Client: How does an antibody grip a helical surface where greasy patches lie among arginines and glutamines? My target is a STAS domain-containing protein from Gammaproteobacteria.

Target sequence: MGNSMDPVHIEHTADTTHVALEAALGIRDARALHEKLNTVLAAATAIVIDGSRIERLDAAAMQVLAGFTRAARQRGLALTWHSPSPVLQQAARVLGLEIILEMAS

Starting Fv: VH: QVQLVQSGAEVKKPGASVKVSCKASGYDLFFAYIHWVRQAPGQGLEWMGETLDLFDLITYNEKFKGKATMTRDTSTSTAYMELSSLRSEDTAVYYCTIDSVTSYAMKYWGQGTLVTVSS VL: DIVMTQTPLSLSVTPGQPASISCRSSQSLLYSNGYNYLEWYLQKPGQSPKLLIYKASSRASGVPDRFSGSGSGTDFTLKISRVEAEDVGVYYCFQDLQLPNTFGQGTKLEIK

Backbone model:
Amino acid sequence: MGNSMDPVHIEHTADTTHVALEAALGIRDARALHEKLNTVLAAATAIVIDGSRIERLDAAAMQVLAGFTRAARQRGLALTWHSPSPVLQQAARVLGLEIILEMAS
Amino acid sequence: QVQLVQSGAEVKKPGASVKVSCKASGYDLFFAYIHWVRQAPGQGLEWMGETLDLFDLITYNEKFKGKATMTRDTSTSTAYMELSSLRSEDTAVYYCTIDSVTSYAMKYWGQGTLVTVSS
Amino acid sequence: DIVMTQTPLSLSVTPGQPASISCRSSQSLLYSNGYNYLEWYLQKPGQSPKLLIYKASSRASGVPDRFSGSGSGTDFTLKISRVEAEDVGVYYCFQDLQLPNTFGQGTKLEIK
Repeated sequence: MGNSMDPVHIEHTADTTHVALEAALGIRDARALHEKLNTVLAAATAIVIDGSRIERLDAAAMQVLAGFTRAARQRGLALTWHSPSPVLQQAARVLGLEIILEMAS
Repeated sequence: QVQLVQSGAEVKKPGASVKVSCKASGYDLFFAYIHWVRQAPGQGLEWMGETLDLFDLITYNEKFKGKATMTRDTSTSTAYMELSSLRSEDTAVYYCTIDSVTSYAMKYWGQGTLVTVSS
Repeated sequence: DIVMTQTPLSLSVTPGQPASISCRSSQSLLYSNGYNYLEWYLQKPGQSPKLLIYKASSRASGVPDRFSGSGSGTDFTLKISRVEAEDVGVYYCFQDLQLPNTFGQGTKLEIK
């Protein structure tokens, strides 16, 4: 695990990048999310996002995640969610972002 | 409410350049995919490319690489498209449009800018 | 590049009658999440294009329910159950699955 103040932990393997989101994501984390997630797009591998720890997030964090998943899709990068938390799923549903976030099935 | 207002019509000679502006209000452009779409007189719509400041992304349709340069000034909420080495076949209406990271499609369109290239 | 082919390129419809416009893509627009990344736009005379349908079948806000989209994979249809005078213009399909994004050629709808 990374620093408890770091909102995102990234681990690269040979063919997959693992992205672990921390428990609270908000406007204060938007820059760190942007910077870290941009490195994932640059790595150009398959992506697994672990959203299981999410307990709180706001609109700015949701916008960063929506932009990320769409950018990955348009570049042909496979992206899957590993265990999105109930809070994250409810936020996506209420905001109508399930498709953009690739959480609907 | 999101609004896109484009710069006025331009008349240019072959070989000149033109820079079309697209000013947005009601949305933070940092989180917006901004697309540029071309429509030659009597013709259909052509997608020219898109930008997204959130991840420093610029993607051109290969047809317009070298012809078009897409930039933004987030501090003024304005997107720009510059066309270089203008030729008569560059005569068209140029649209900017927003596909925000939280929307599903190009929902908001500018009014279009007519660029006329004539001798 | 994904080629989008519309048929017909032009149609004339008696007011009150249905209209149907076909769009075929050179590659499937169905993504692994189960959604088709296909949109329909209407450009009325002298106006900017306006979104009608996204995700192949979802109507945009404010679009009358006489407009419906259907289809999946490579074959898509826009239907107007009863054409009105305000429906004249050029209809475009558009794919947002893959860069570069691409439009169909357009279908001009006129009133007979």

Consultant: It has to cover the hydrocarbon while supplying partners for the polar groups it buries. All structures and outcomes here are computed, with binding changes reflecting how a prediction rates each variant's interface. HC and LC mark heavy- and light-chain residues, numbered sequentially along each chain; unprefixed residues are the target's.

Client: What about leucine in place of HC Thr102, with glutamate in place of LC Asp96?

Consultant: The threonine rests against Gln63 and Leu97; the aspartate pairs with Arg70 and hydrogen-bonds with Arg73 and Gln74. This candidate ranks level with the parent sequence, which stays. Glutamate forms salt bridges with both arginines, but leucine only grazes the target, so gains and losses may cancel.

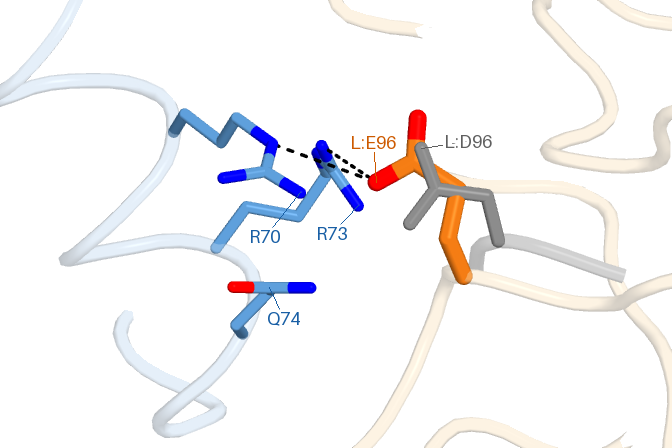
Glutamate in place of LC Asp96 near Arg70, Arg73 and Gln74, with the old side chain gray, the new orange and target residues blue. Only one of the repeated predictions is pictured each time, with dashes for its possible hydrogen bonds; a bond that most other predictions lack is treated as absent in the text.

Client: And threonine in place of HC Ser103, isoleucine in place of HC Tyr104 and asparagine in place of LC Asp96?

Consultant: The serine brushes Arg70 and Ile100, the tyrosine covers Ile99 and Ile100, and the aspartate bridges to Arg70. The prediction is essentially unchanged, so none is kept. Isoleucine retains Ile100, and asparagine makes backbone hydrogen bonds with Arg73 and Gln74. HC Glu50 now pairs with Arg70, perhaps replacing the lost charge.

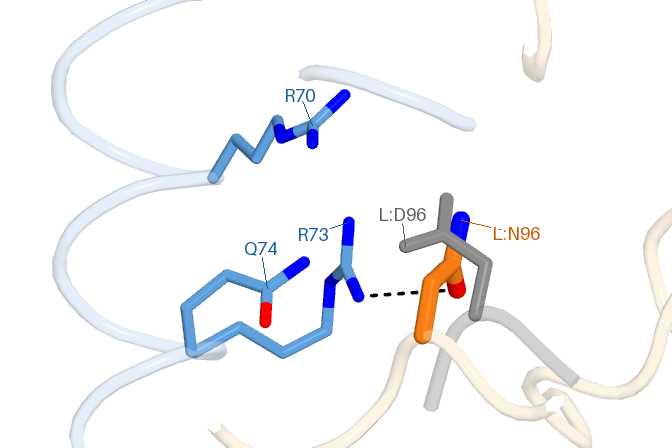
Asparagine in place of LC Asp96, with Arg70, Arg73 and Gln74.

Client: Glutamate in place of HC Asp99, and lysine in place of LC Leu99?

Consultant: The aspartate forms a salt bridge with Arg70, and the leucine lies against Gln74. The pair is predicted to destabilize the complex severely. No reliable pose emerges. Lysine near Arg75 might be repelled, but the substitutions cannot be separated.

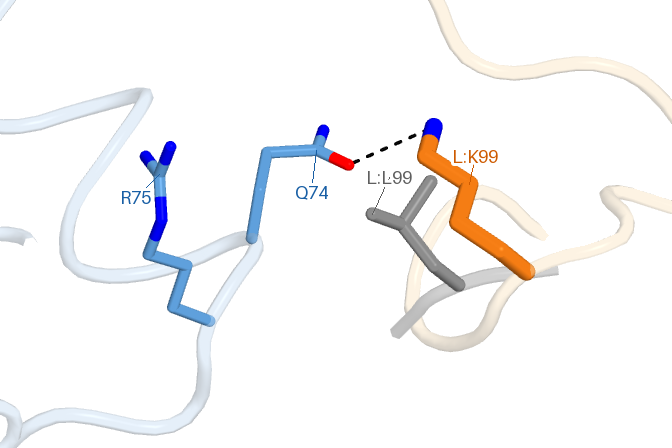
Lysine in place of LC Leu99, with Gln74 and Arg75.

Client: Valine in place of HC Phe55, and phenylalanine in place of HC Leu57?

Consultant: HC Phe55 nestles among His34, Leu37, Asn38, Leu41, Gly67 and Phe68, while the leucine touches Arg75. The modelled interface holds about steady, and the parent sequence stands. The binder shifts: valine hardly reaches the target, but the new ring meets His34 and Leu41, possibly standing in for the old one.

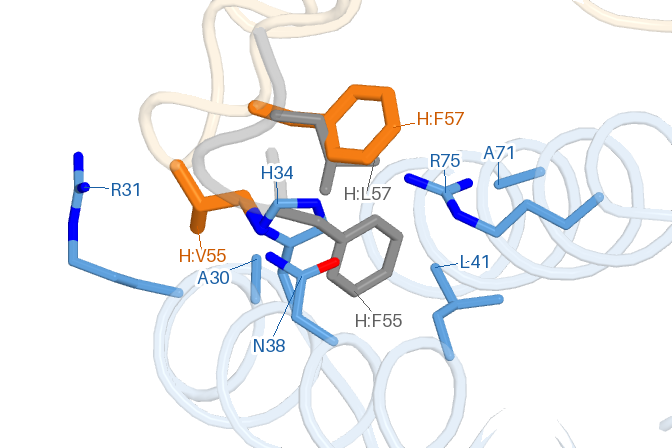
Valine in place of HC Phe55 and phenylalanine in place of HC Leu57 near His34, Leu41 and Arg75, with the old binder overlaid on the new pose.

Client: Glutamate in place of HC Tyr27, lysine in place of HC Val101 and glutamine in place of LC Asp96?

Consultant: The tyrosine has no lasting contact, the valine sits on Gln63 and Gly67, and the aspartate engages Arg70, Arg73 and Gln74. This candidate comes out behind in the prediction. Its placement is uncertain, so I can only suspect that lysine suits the valine's close-packed spot poorly.

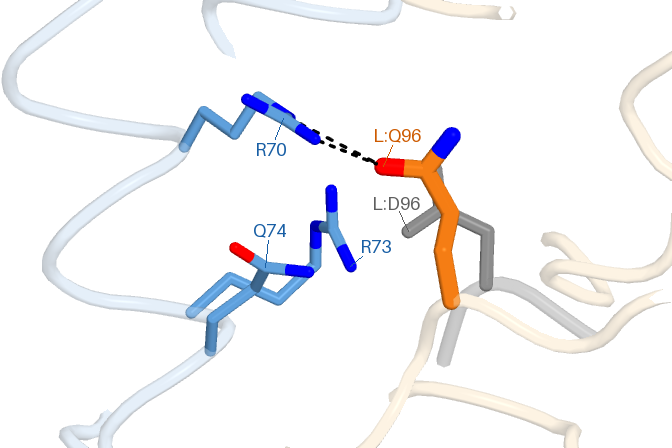
Glutamine in place of LC Asp96, with Arg70, Arg73 and Gln74.

Client: Methionine in place of HC Asp53, and leucine in place of LC Tyr37?

Consultant: The aspartate skims His34, and the tyrosine leans on Arg73. The result is a poorer predicted binder, without a dependable pose. Aromatic rings make good surfaces for arginine, so losing one may contribute.

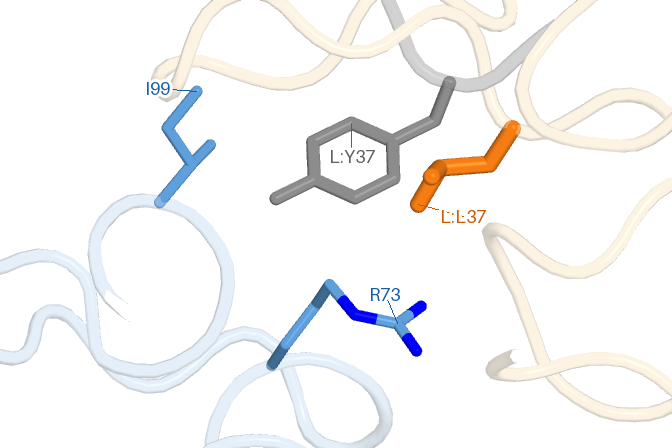
Leucine in place of LC Tyr37, with Arg73 and Ile99.

Client: Tyrosine in place of HC Phe31, and phenylalanine in place of HC Asp56?

Consultant: HC Phe31 contacts Gln63, and the aspartate just reaches Asn38. The ranking hardly moves, and neither is retained. Tyrosine keeps Gln63 and the new phenylalanine meets His34, but extra aromatic surface here apparently adds little.

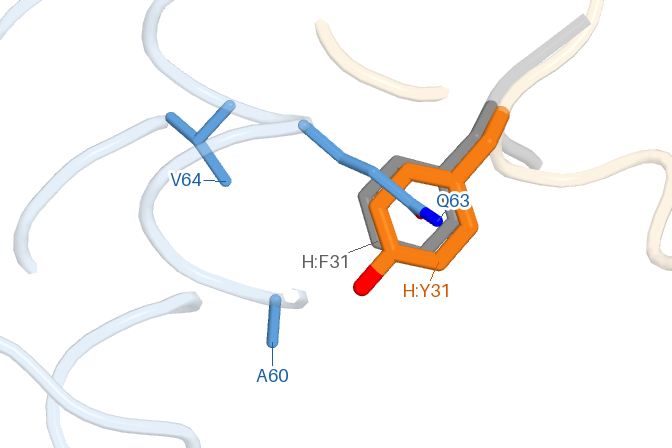
Tyrosine in place of HC Phe31, with Ala60, Gln63 and Val64.

Client: Valine in place of HC Phe31, and phenylalanine in place of HC Tyr33?

Consultant: Those rings lie against Gln63 and Arg70, respectively. The modelled interface improves, making this the parent sequence. Valine still touches Gln63, while HC Phe33 spans Arg70 and Gln74, and HC Ser103 gains a backbone hydrogen bond with Arg70. Removing the hydroxyl may let the ring settle better, though either substitution could be responsible.

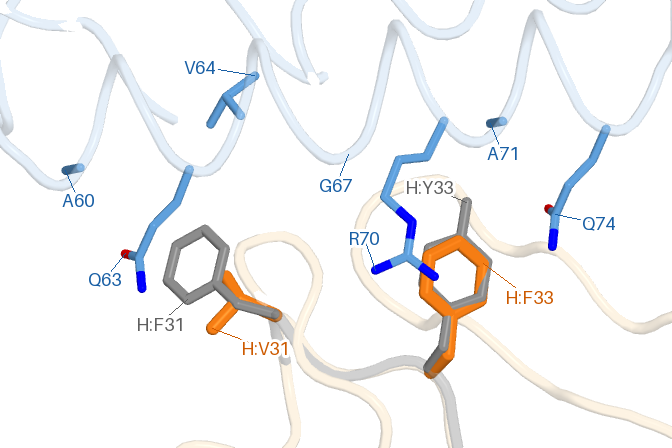
Phenylalanine in place of HC Tyr33 and valine in place of HC Phe31, near Gln63, Arg70 and Gln74.

Client: Glutamate in place of HC Asp99, with valine in place of LC Tyr35?

Consultant: The aspartate pairs with Arg70, and the tyrosine covers Ile99. This candidate ranks lower and is dropped. The salt bridge survives, but the new valine scarcely meets Ile99, and HC Val31 and HC Val101 lose Gln63 and Gly67, respectively. The cost may lie in that wider loosening.

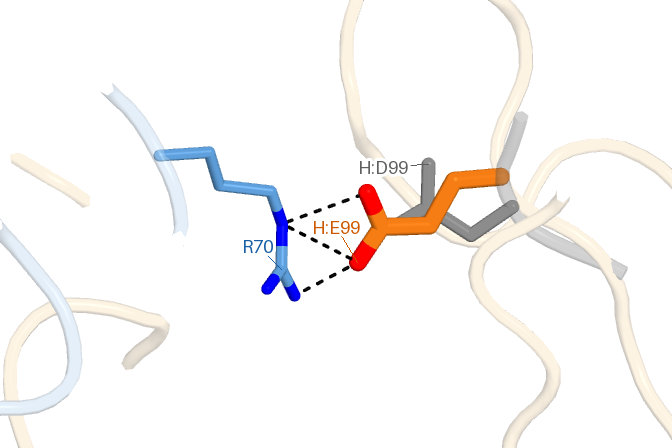
Glutamate in place of HC Asp99, with Arg70.

Client: Phenylalanine in place of HC Leu29, and glutamate in place of both HC Asp99 and HC Met106?

Consultant: Only the aspartate has a steady contact, its bridge to Arg70. The combination is predicted to stabilize the complex, and all three carry forward. HC Glu99 keeps the bridge, and HC Val101 and HC Tyr104 gain contacts with Arg70. The other new residues stay off the target and might act through loop shape. Since HC Glu99 also appears in losing candidates, it cannot simply take the credit.

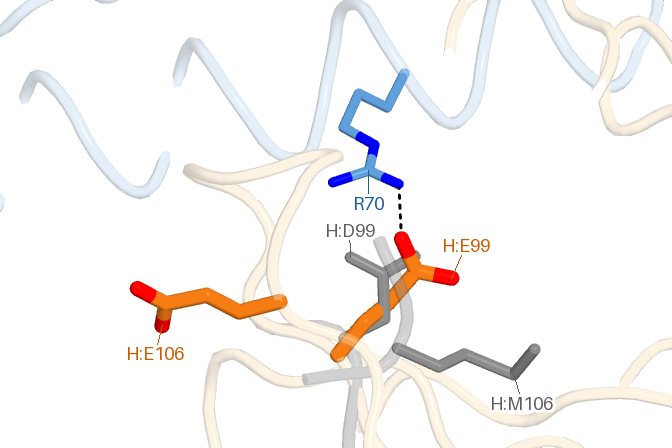
Glutamate in place of HC Asp99 and HC Met106, with Arg70.

Client: Tyrosine in place of HC Phe33, and glutamate in place of LC Asp96?

Consultant: The ring touches Arg70 and Gln74; the aspartate now has a backbone hydrogen bond with Arg73. The modelled interface deteriorates sharply. Glutamate gains a bridge to Arg70, yet Gln74 loses both the ring and a hydrogen bond from HC Glu50. That glutamate was tolerated earlier, which casts suspicion on the hydroxyl or the combination.

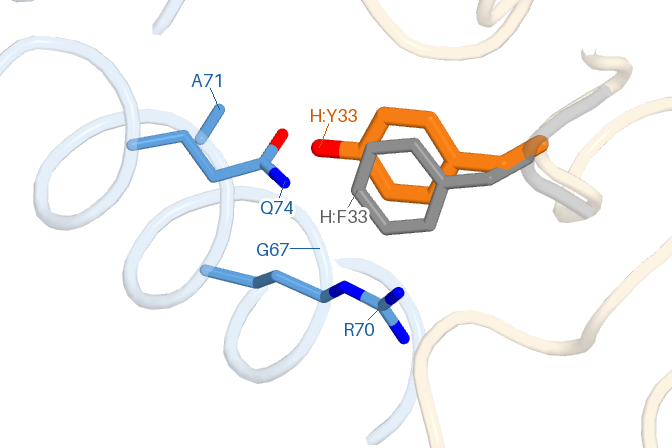
Tyrosine in place of HC Phe33, with Gly67, Arg70, Ala71 and Gln74.

Client: Glutamine in place of LC Tyr31, tyrosine in place of LC Asp96 and alanine in place of LC Gln98?

Consultant: LC Tyr31 lies against Arg73 and hydrogen-bonds to Glu102, the aspartate has its backbone bond with Arg73, and LC Gln98 grazes Gln74. This is a much poorer predicted binder. The backbone bond persists, but neither the new glutamine nor the alanine holds the target. Uncovering Arg73 and Glu102 is a plausible cause.

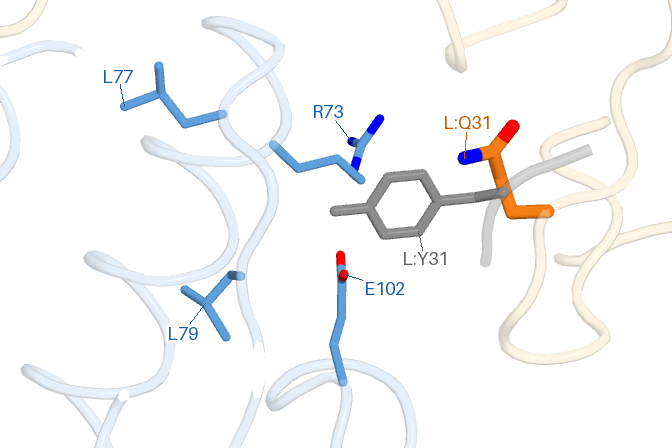
Glutamine in place of LC Tyr31, with Arg73, Leu77, Leu79 and Glu102.

Client: Serine in place of HC Leu52, and valine in place of LC Tyr35?

Consultant: The leucine barely reaches Gly67, and the tyrosine rests on Ile99. This candidate comes out ahead in the prediction and becomes the parent sequence. Serine makes no steady contact and valine only brushes Ile99, but Arg70 gains a hydrogen bond from HC His35 and a salt bridge from HC Glu50. Less bulk may let those partners approach. The same valine was in a losing candidate, so context seems to matter.

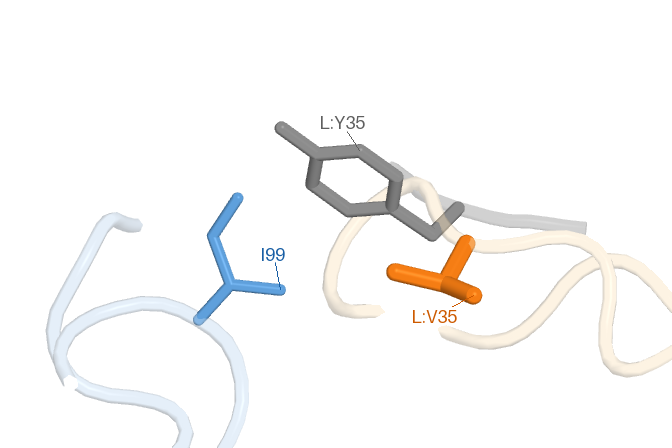
Valine in place of LC Tyr35, with Ile99.

Client: Asparagine in place of HC Asp56, tryptophan in place of LC Tyr31 and arginine in place of LC Tyr37?

Consultant: The aspartate skims His34 and Asn38, LC Tyr31 holds Arg73 and Glu102, and LC Tyr37 hydrogen-bonds to Arg73. The candidate ranks lower. Tryptophan preserves its predecessor's contacts, but arginine puts positive charge beside Arg73, and nearby LC hydrogen bonds to Arg73 and Gln74 disappear. Repulsion is a likely contributor.

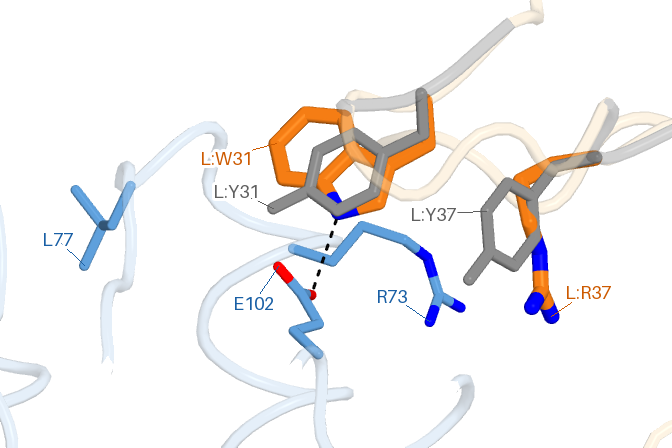
Tryptophan in place of LC Tyr31 and arginine in place of LC Tyr37, with Arg73, Leu77 and Glu102.

Client: Aspartate in place of HC Glu99, isoleucine in place of LC Leu99 and serine in place of LC Asn101?

Consultant: The glutamate pairs with Arg70, the leucine lies along Gln74 and Arg75, and the asparagine hydrogen-bonds to Gln74. The candidate falls far behind in the prediction. Aspartate keeps the bridge, but isoleucine loses Arg75 and serine makes no steady contact. The thinned hydrogen bonding around Gln74 probably matters.

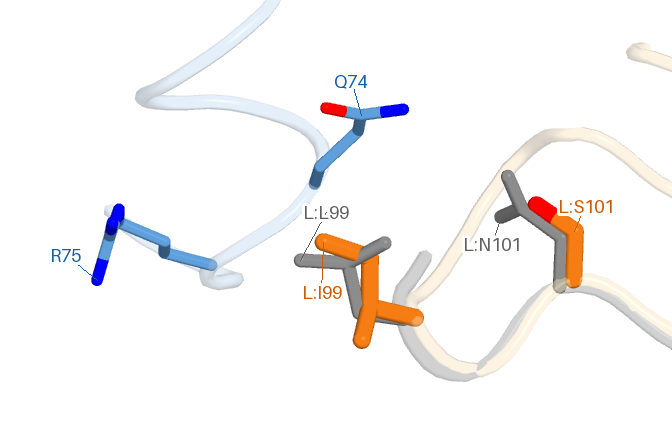
Isoleucine in place of LC Leu99 and serine in place of LC Asn101, with Gln74 and Arg75.

Client: Which design is best overall?

Consultant: The one carrying HC Phe29, Val31, Phe33, Ser52, Glu99 and Glu106, plus LC Val35. It ranks far higher than the start, with a confidently predicted interface.

Final sequence: VH: QVQLVQSGAEVKKPGASVKVSCKASGYDFFVAFIHWVRQAPGQGLEWMGETSDLFDLITYNEKFKGKATMTRDTSTSTAYMELSSLRSEDTAVYYCTIESVTSYAEKYWGQGTLVTVSS VL: DIVMTQTPLSLSVTPGQPASISCRSSQSLLYSNGVNYLEWYLQKPGQSPKLLIYKASSRASGVPDRFSGSGSGTDFTLKISRVEAEDVGVYYCFQDLQLPNTFGQGTKLEIK

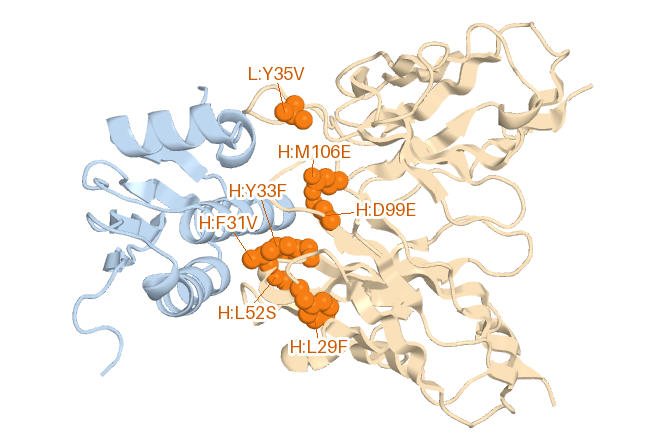
The final complex, target pale blue and binder pale orange, with side chains that differ from the start as orange spheres.

Client: So what does this target want?

Consultant: The predictions favor surrounding Arg70 with carboxylates at HC 50 and 99, histidine at HC 35 and phenylalanine at HC 33. Arg73 suits aromatic rings at LC 31 and 37, the former also hydrogen-bonding to Glu102. Gln74 is best served by hydrogen bonds from the backbone around LC Leu99 and from LC Asn101. The Leu41 patch takes an aromatic ring, here HC Phe55, while compact HC Val101 fits against Ala66 and Gly67.

Though these substitutions come in groups, the predictions argue against adding positive charge near the arginines, stripping the rings from Arg73, restoring the hydroxyl at HC 33 or shortening LC Asn101.